# A nanobody against a Bacteroidota thioredoxin family protein

The site on this target, a thioredoxin family protein from Bacteroidota, mixes tyrosines, a cysteine and aliphatic side chains with polar groups and exposed loop backbone. A binder has to cover the greasy parts while compensating any polar group it takes away from water.

Target sequence: MVAASSSLVLVDFGSRYCGACKKLIPVLDSLKANSAFTPKVISIEVYDNTNLAKELKVNVLPTLVLYKDGKEVWKKQGFSSTAQVIAQTELAKNGLAANNK

Starting nanobody: QVQLQESGGGLVQAGGSLRLSCAASGRTVSDLTVGWFRQAPGKEREFVATVQAGSDYIVYADFVKGRFTLSRDNAKNMVYLQMNSLKPEDTAVYYCGAAKLFLLDYKEEEYDYWGQGTQVTVSS

Backbone model:
Amino acid sequence: MVAASSSLVLVDFGSRYCGACKKLIPVLDSLKANSAFTPKVISIEVYDNTNLAKELKVNVLPTLVLYKDGKEVWKKQGFSSTAQVIAQTELAKNGLAANNK
Amino acid sequence: QVQLQESGGGLVQAGGSLRLSCAASGRTVSDLTVGWFRQAPGKEREFVATVQAGSDYIVYADFVKGRFTLSRDNAKNMVYLQMNSLKPEDTAVYYCGAAKLFLLDYKEEEYDYWGQGTQVTVSS
Repeated sequence: MVAASSSLVLVDFGSRYCGACKKLIPVLDSLKANSAFTPKVISIEVYDNTNLAKELKVNVLPTLVLYKDGKEVWKKQGFSSTAQVIAQTELAKNGLAANNK
Repeated sequence: QVQLQESGGGLVQAGGSLRLSCAASGRTVSDLTVGWFRQAPGKEREFVATVQAGSDYIVYADFVKGRFTLSRDNAKNMVYLQMNSLKPEDTAVYYCGAAKLFLLDYKEEEYDYWGQGTQVTVSS
């Protein structure tokens, strides 16, 4: 089965209490400003969403998770650069195309 | 590279107080999540309290809240656990543990660096 298109969502699990999480803000802002970057970016304050963070097995901050069609395809604990996020997004796009097995 | 050394344990009467110290080296303590765990004979190491990397956010285990106070001294690169109103049930070896990231789960396996422990004995 081949999907005609897929949804990509980048979720930033962080906290206002987390200094390292603040270092990701410029990275995420740069990605949002890049018109070629197609994933939707969602930032979650984990102390407002503790049950969700537990359910998704988020144990450390910051954690970035890339979802394709609701399924986790990439997870990174700690800092990520714009280049790393872009590269993983491109791999995820190609993985869906290659997922015709 | 991160090394931790506990001190301040000893023998104390029930109702008494002790202050445990955790000296960190190899990394600034404000960049570490530093926690205290304890282990009584025949039991697993259990979480007591932690202060998070890059913040003043502190978490206490339910059983010690209100009796113990965790603090950090960045100038001395130290973390302290002030233990008041001690009970015989608090008797254990107390370990200082550290991790480089902000933690959401305070299990032993989430901490990467450990000290040798300091014995606290509370007599009735």

All structures and binding changes here were predicted computationally, and none was measured in the lab. Numbering is sequential along each chain and follows no antibody scheme.

In the starting model, the nanobody's CDR3 laid Phe102 against target Tyr17, Cys18, Tyr47 and Leu61, and Leu104 against target Val46, Tyr47, Val58, Asn59 and Leu61. Their backbones hydrogen-bonded to those of Leu61 and Asn59, respectively, and Leu101 rested on target Val60 and Gly78. From CDR2, Ser55 hydrogen-bonded to the backbone of target Tyr17, while Tyr57 leaned on target Tyr17 and Tyr47. Each candidate carried substitutions in the nanobody and was compared with the parent, the best design up to that point.

1. With phenylalanine in place of Tyr111, predicted affinity was maintained. Neither ring at this CDR3 position made lasting contact with the target, so the hydroxyl appeared dispensable. Binder Glu110 gained a hydrogen bond to target Asn59 without evident benefit, and the parent was kept.

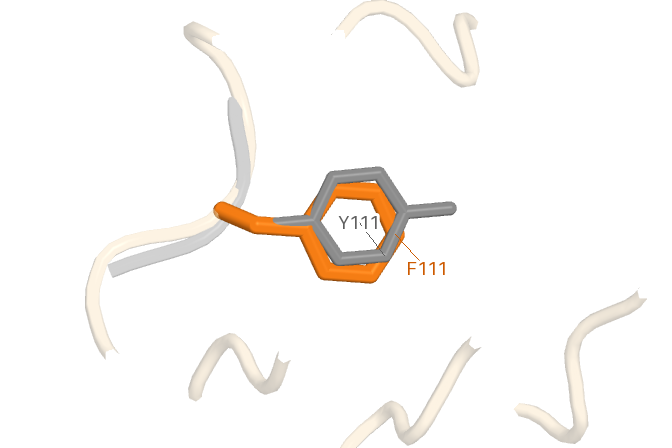
Phenylalanine (orange) in place of Tyr111 (gray), with no target residue (blue in other close-ups) near enough to draw. Only one of the repeated predictions is pictured each time, with dashes for its possible hydrogen bonds; the description keeps to bonds found in a majority of the models.

2. Glutamine in place of Gly54, together with lysine in place of Phe102, was predicted to be strongly affinity-reducing. Gly54, in CDR2, had only grazed target Tyr17 and Gly19, whereas Phe102 had occupied a hydrophobic patch. The candidate could not be placed reliably on the target. Burying a charge in that patch would probably be costly, but either substitution could have contributed.

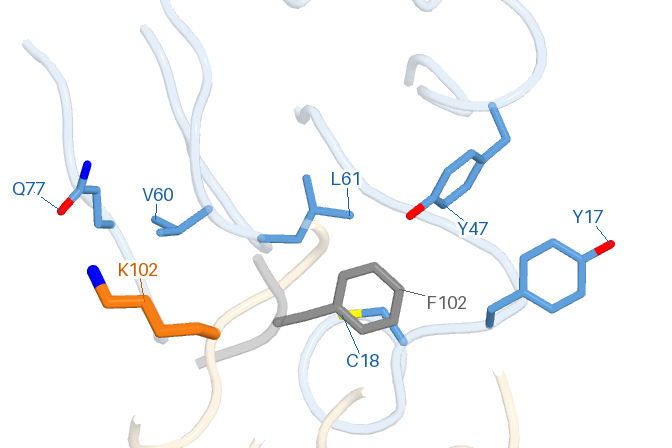
Lysine in place of Phe102, overlaid on the parent's pose beside target Tyr17, Cys18, Tyr47 and Leu61.

3. The candidate with leucine in place of Ser55 and tyrosine in place of Leu103 showed a large loss of computed affinity. Leucine lacks the hydroxyl with which serine could bond to the backbone of target Tyr17, and tyrosine added bulk where Leu103 had brushed target Tyr47, Asn59 and Val60. No dependable binding arrangement emerged, and the two effects could not be separated.

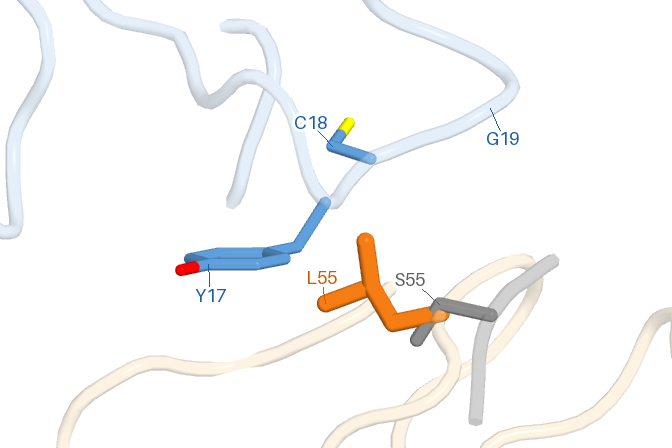
Leucine in place of Ser55, overlaid on the parent's pose beside target Tyr17, Cys18 and Gly19.

4. With isoleucine in place of Leu104, the modelled interface was plausibly less stable. Leucine had nestled among target Val46, Tyr47, Val58 and Leu61, whereas the candidate's placement was uncertain. Since the side chains are isomers, shape probably mattered: branching next to the backbone may have spoiled the fit or the main-chain bond to target Asn59.

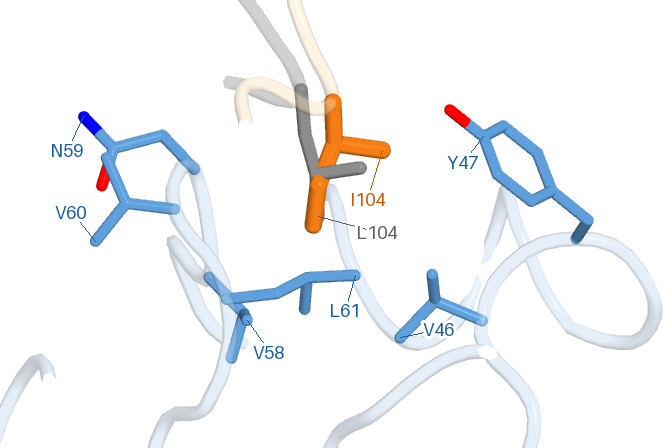
Isoleucine in place of Leu104, with target Val46, Tyr47, Val58, Asn59 and Leu61.

5. Expected affinity after putting phenylalanine in place of Tyr106 stayed about level with the parent's. A glancing contact between this CDR3 residue and target Tyr47 faded, and binder Glu110 again picked up a hydrogen bond to target Asn59. This hydroxyl also seemed to matter little, and the substitution was not retained.

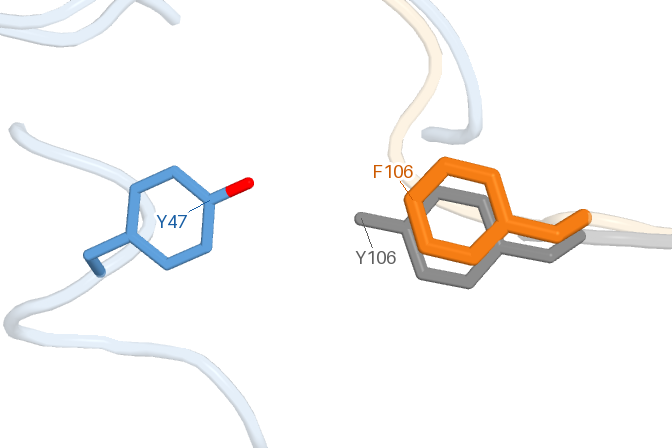
Phenylalanine in place of Tyr106, with target Tyr47.

6. Valine in place of Phe102 was predicted to be affinity-reducing. The ring had spanned target Tyr17, Cys18, Tyr47 and Leu61, and without it the complex was poorly defined. Valine is also hydrophobic, but it presumably lacked the reach and flat face needed to cover that patch.

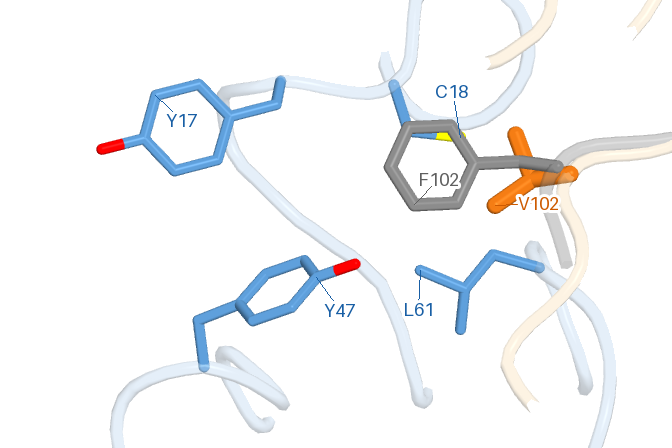
Valine in place of Phe102, overlaid on the parent's pose beside target Tyr17, Cys18, Tyr47 and Leu61.

7. In the computed complex, isoleucine in place of Gly54 was a strongly affinity-reducing change. Glycine had lain lightly against target Tyr17 and Gly19, and the candidate gave no trustworthy contacts to compare. A bulky, branched, nonpolar group may have been hard to accommodate so near the target's backbone.

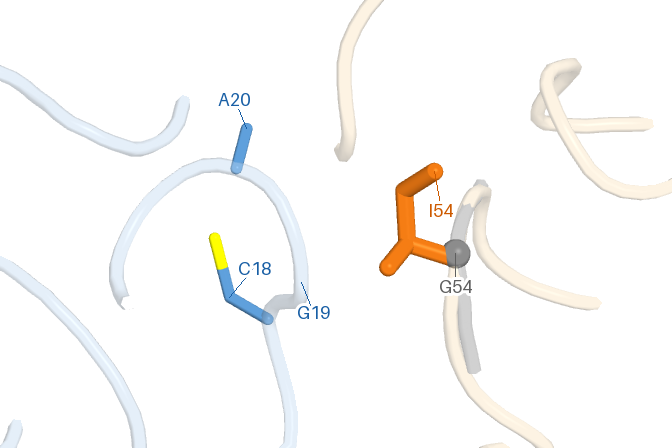
Isoleucine in place of Gly54, overlaid on the parent's pose beside target Cys18, Gly19 and Ala20.

8. With glutamate in place of Tyr57 and valine in place of Phe102, the interface was predicted to be far less stable. Both lost rings had lain against target Tyr17 and Tyr47, and the nanobody no longer had a clear position. The loss exceeded that with valine alone, suggesting that trading Tyr57 for a charged group did additional harm.

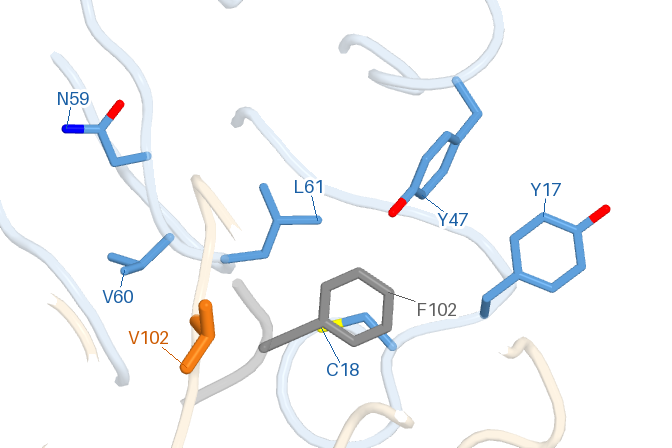
Valine in place of Phe102 in the double substitution, overlaid on the parent's pose beside target Tyr17, Cys18, Tyr47 and Leu61.

9. With glutamate in place of Lys100, predicted affinity increased, and this candidate became the parent. Neither side chain at this CDR3 position held a contact with the target, although binder Gly54 gained a main-chain hydrogen bond with target Gly19. The charge reversal may have acted through loop conformation or longer-range electrostatics, since direct contacts did not explain it.

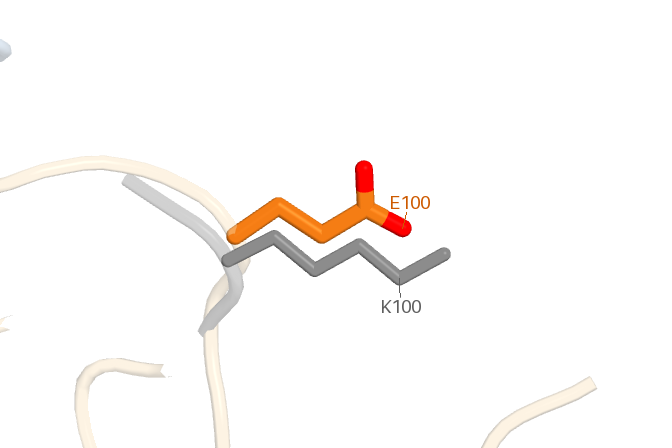
Glutamate in place of Lys100, with no target residue near enough to draw.

10. Serine in place of Asp105 was computed to be affinity-reducing. Both residues merely skimmed target Asn59, so the contacts offered no explanation. The aspartate may have helped through its charge or by supporting the shape of CDR3, and it was kept.

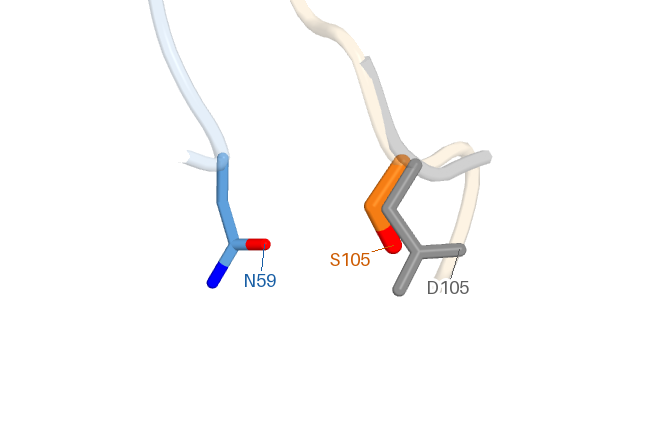
Serine in place of Asp105, with target Asn59.

11. The candidate with tyrosine in place of Leu104 suffered a large drop in predicted affinity. Leucine's fit against target Val46, Val58 and Leu61 gave way to an unresolved binding mode. Taken with the isoleucine result, this suggested a snug recess, sensitive to both size and branching.

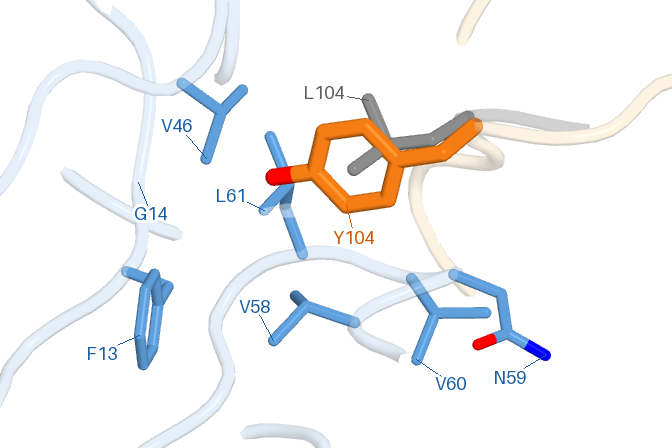
Tyrosine in place of Leu104, overlaid on the parent's pose beside target Phe13, Val46, Val58, Asn59 and Leu61.

12. With glutamate in place of Gly54, the modelled interface was plausibly more stable, and the substitution was carried forward. Glu54 kept the main-chain bond with target Gly19, adding a hydrogen bond to the backbone of target Ala20 and a salt bridge to target Lys23. Unlike isoleucine, glutamate is slender near the backbone and ends in a negative charge, which probably suited this lysine-bearing start of a helix.

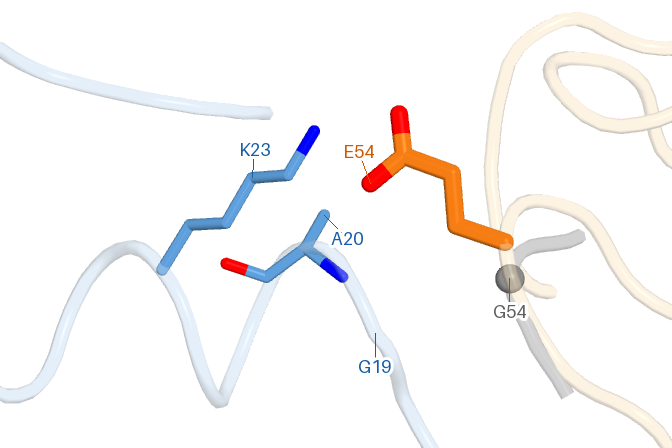
Glutamate in place of Gly54, with target Gly19, Ala20 and Lys23.

13. With threonine in place of Glu54, expected affinity decreased relative to the new parent. Threonine sat against target Gly19 and preserved the hydrogen bonding to the Gly19 and Ala20 backbone, but the salt bridge to target Lys23 was gone. That pointed to the charge pair as part of glutamate's advantage, and Glu54 stayed.

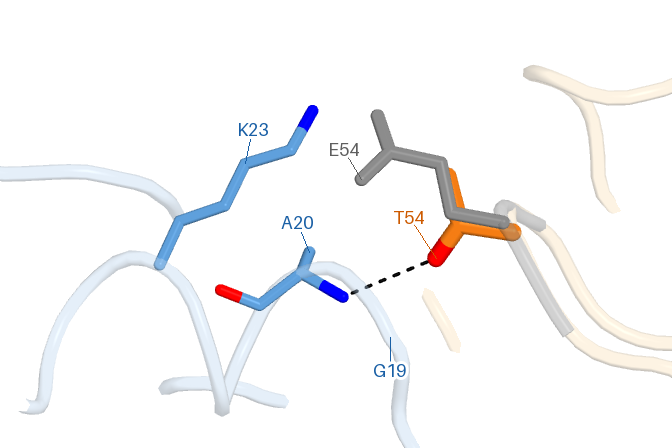
Threonine in place of Glu54, with target Gly19, Ala20 and Lys23.

14. Serine in place of Thr33, combined with aspartate in place of Glu110, was predicted to be affinity-enhancing, and both passed into the parent. Position 33, in CDR1, had no persistent target contact before or after. In CDR3, the shorter Asp110 only grazed target Asn59, to which Glu110 had been hydrogen-bonded. These contacts did not account for the gain, and neither substitution could be credited alone.

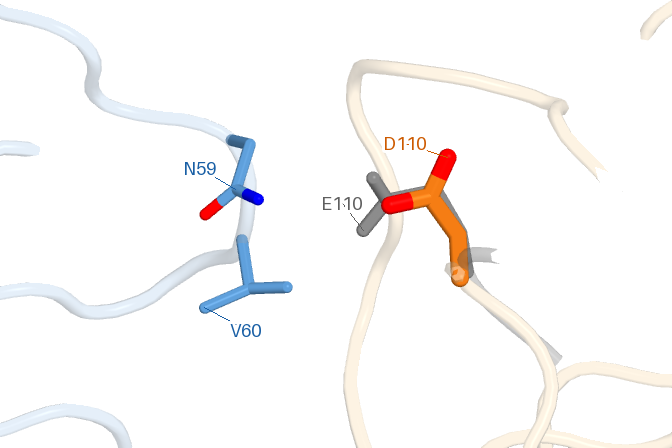
Aspartate in place of Glu110, with target Asn59 and Val60.

15. For the modelled complex, phenylalanine in place of Glu54 was a strongly affinity-reducing change. The ring still rested on target Gly19, but the main-chain bond to that residue and the salt bridge to target Lys23 were lost. A new hydrogen bond from binder Asp110 to target Asn59 did not compensate. Nonpolar contact seemed a poor exchange for polar pairing here.

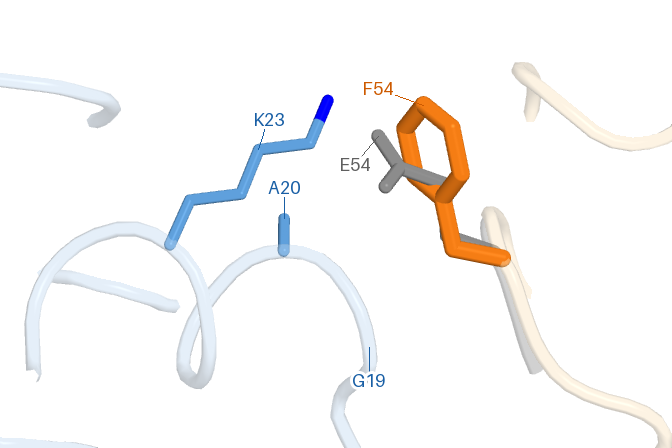
Phenylalanine in place of Glu54, with target Gly19, Ala20 and Lys23.

16. With tyrosine in place of Glu54 and isoleucine in place of Phe102, the interface was expected to be much less stable. The candidate lacked both the charged partner for target Lys23 and the ring that had covered target Tyr17, Tyr47 and Leu61, and its placement was unreliable. Earlier single substitutions suggested that both losses mattered, though their shares were unknown.

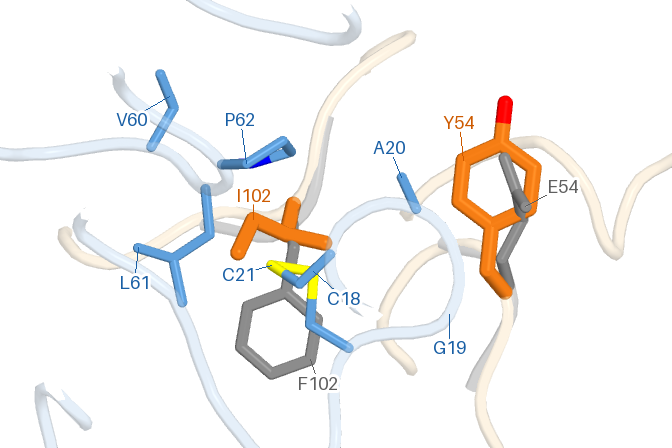
Isoleucine in place of Phe102 and tyrosine in place of Glu54, overlaid on the parent's pose beside target Cys18, Gly19, Ala20, Val60 and Leu61.

The best design overall was candidate 14, with serine in place of Thr33, glutamate in place of Gly54, glutamate in place of Lys100 and aspartate in place of Glu110. Its interface was modelled with confidence, and its predicted binding was far better than the starting nanobody's.

Final sequence: QVQLQESGGGLVQAGGSLRLSCAASGRTVSDLSVGWFRQAPGKEREFVATVQAESDYIVYADFVKGRFTLSRDNAKNMVYLQMNSLKPEDTAVYYCGAAELFLLDYKEEDYDYWGQGTQVTVSS

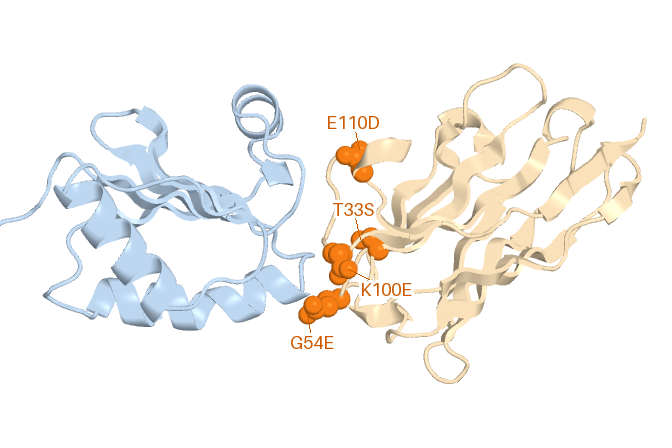
The final complex, with the target pale blue, the binder pale orange and the side chains that differ from the start as orange spheres.

Against this target, the predictions favored a closely fitted hydrophobic CDR3, held by main-chain hydrogen bonds to target Asn59 and Leu61. They preferred phenylalanine at binder position 102 and leucine at 104, while Leu101, never varied, covered target Val60, Gln77 and Gly78. In CDR2 they favored glutamate at 54, paired with target Lys23. Keeping the hydroxyl of Ser55 and the ring of Tyr57 also looked sensible, although those positions were changed only in double substitutions. Away from the main contacts, they preferred acidic residues at binder positions 100 and 105, and Ser33 together with Asp110, for reasons that remained unclear. They disfavored bulky nonpolar groups at 54, loss of the ring at 102, and a larger or differently branched side chain at 104.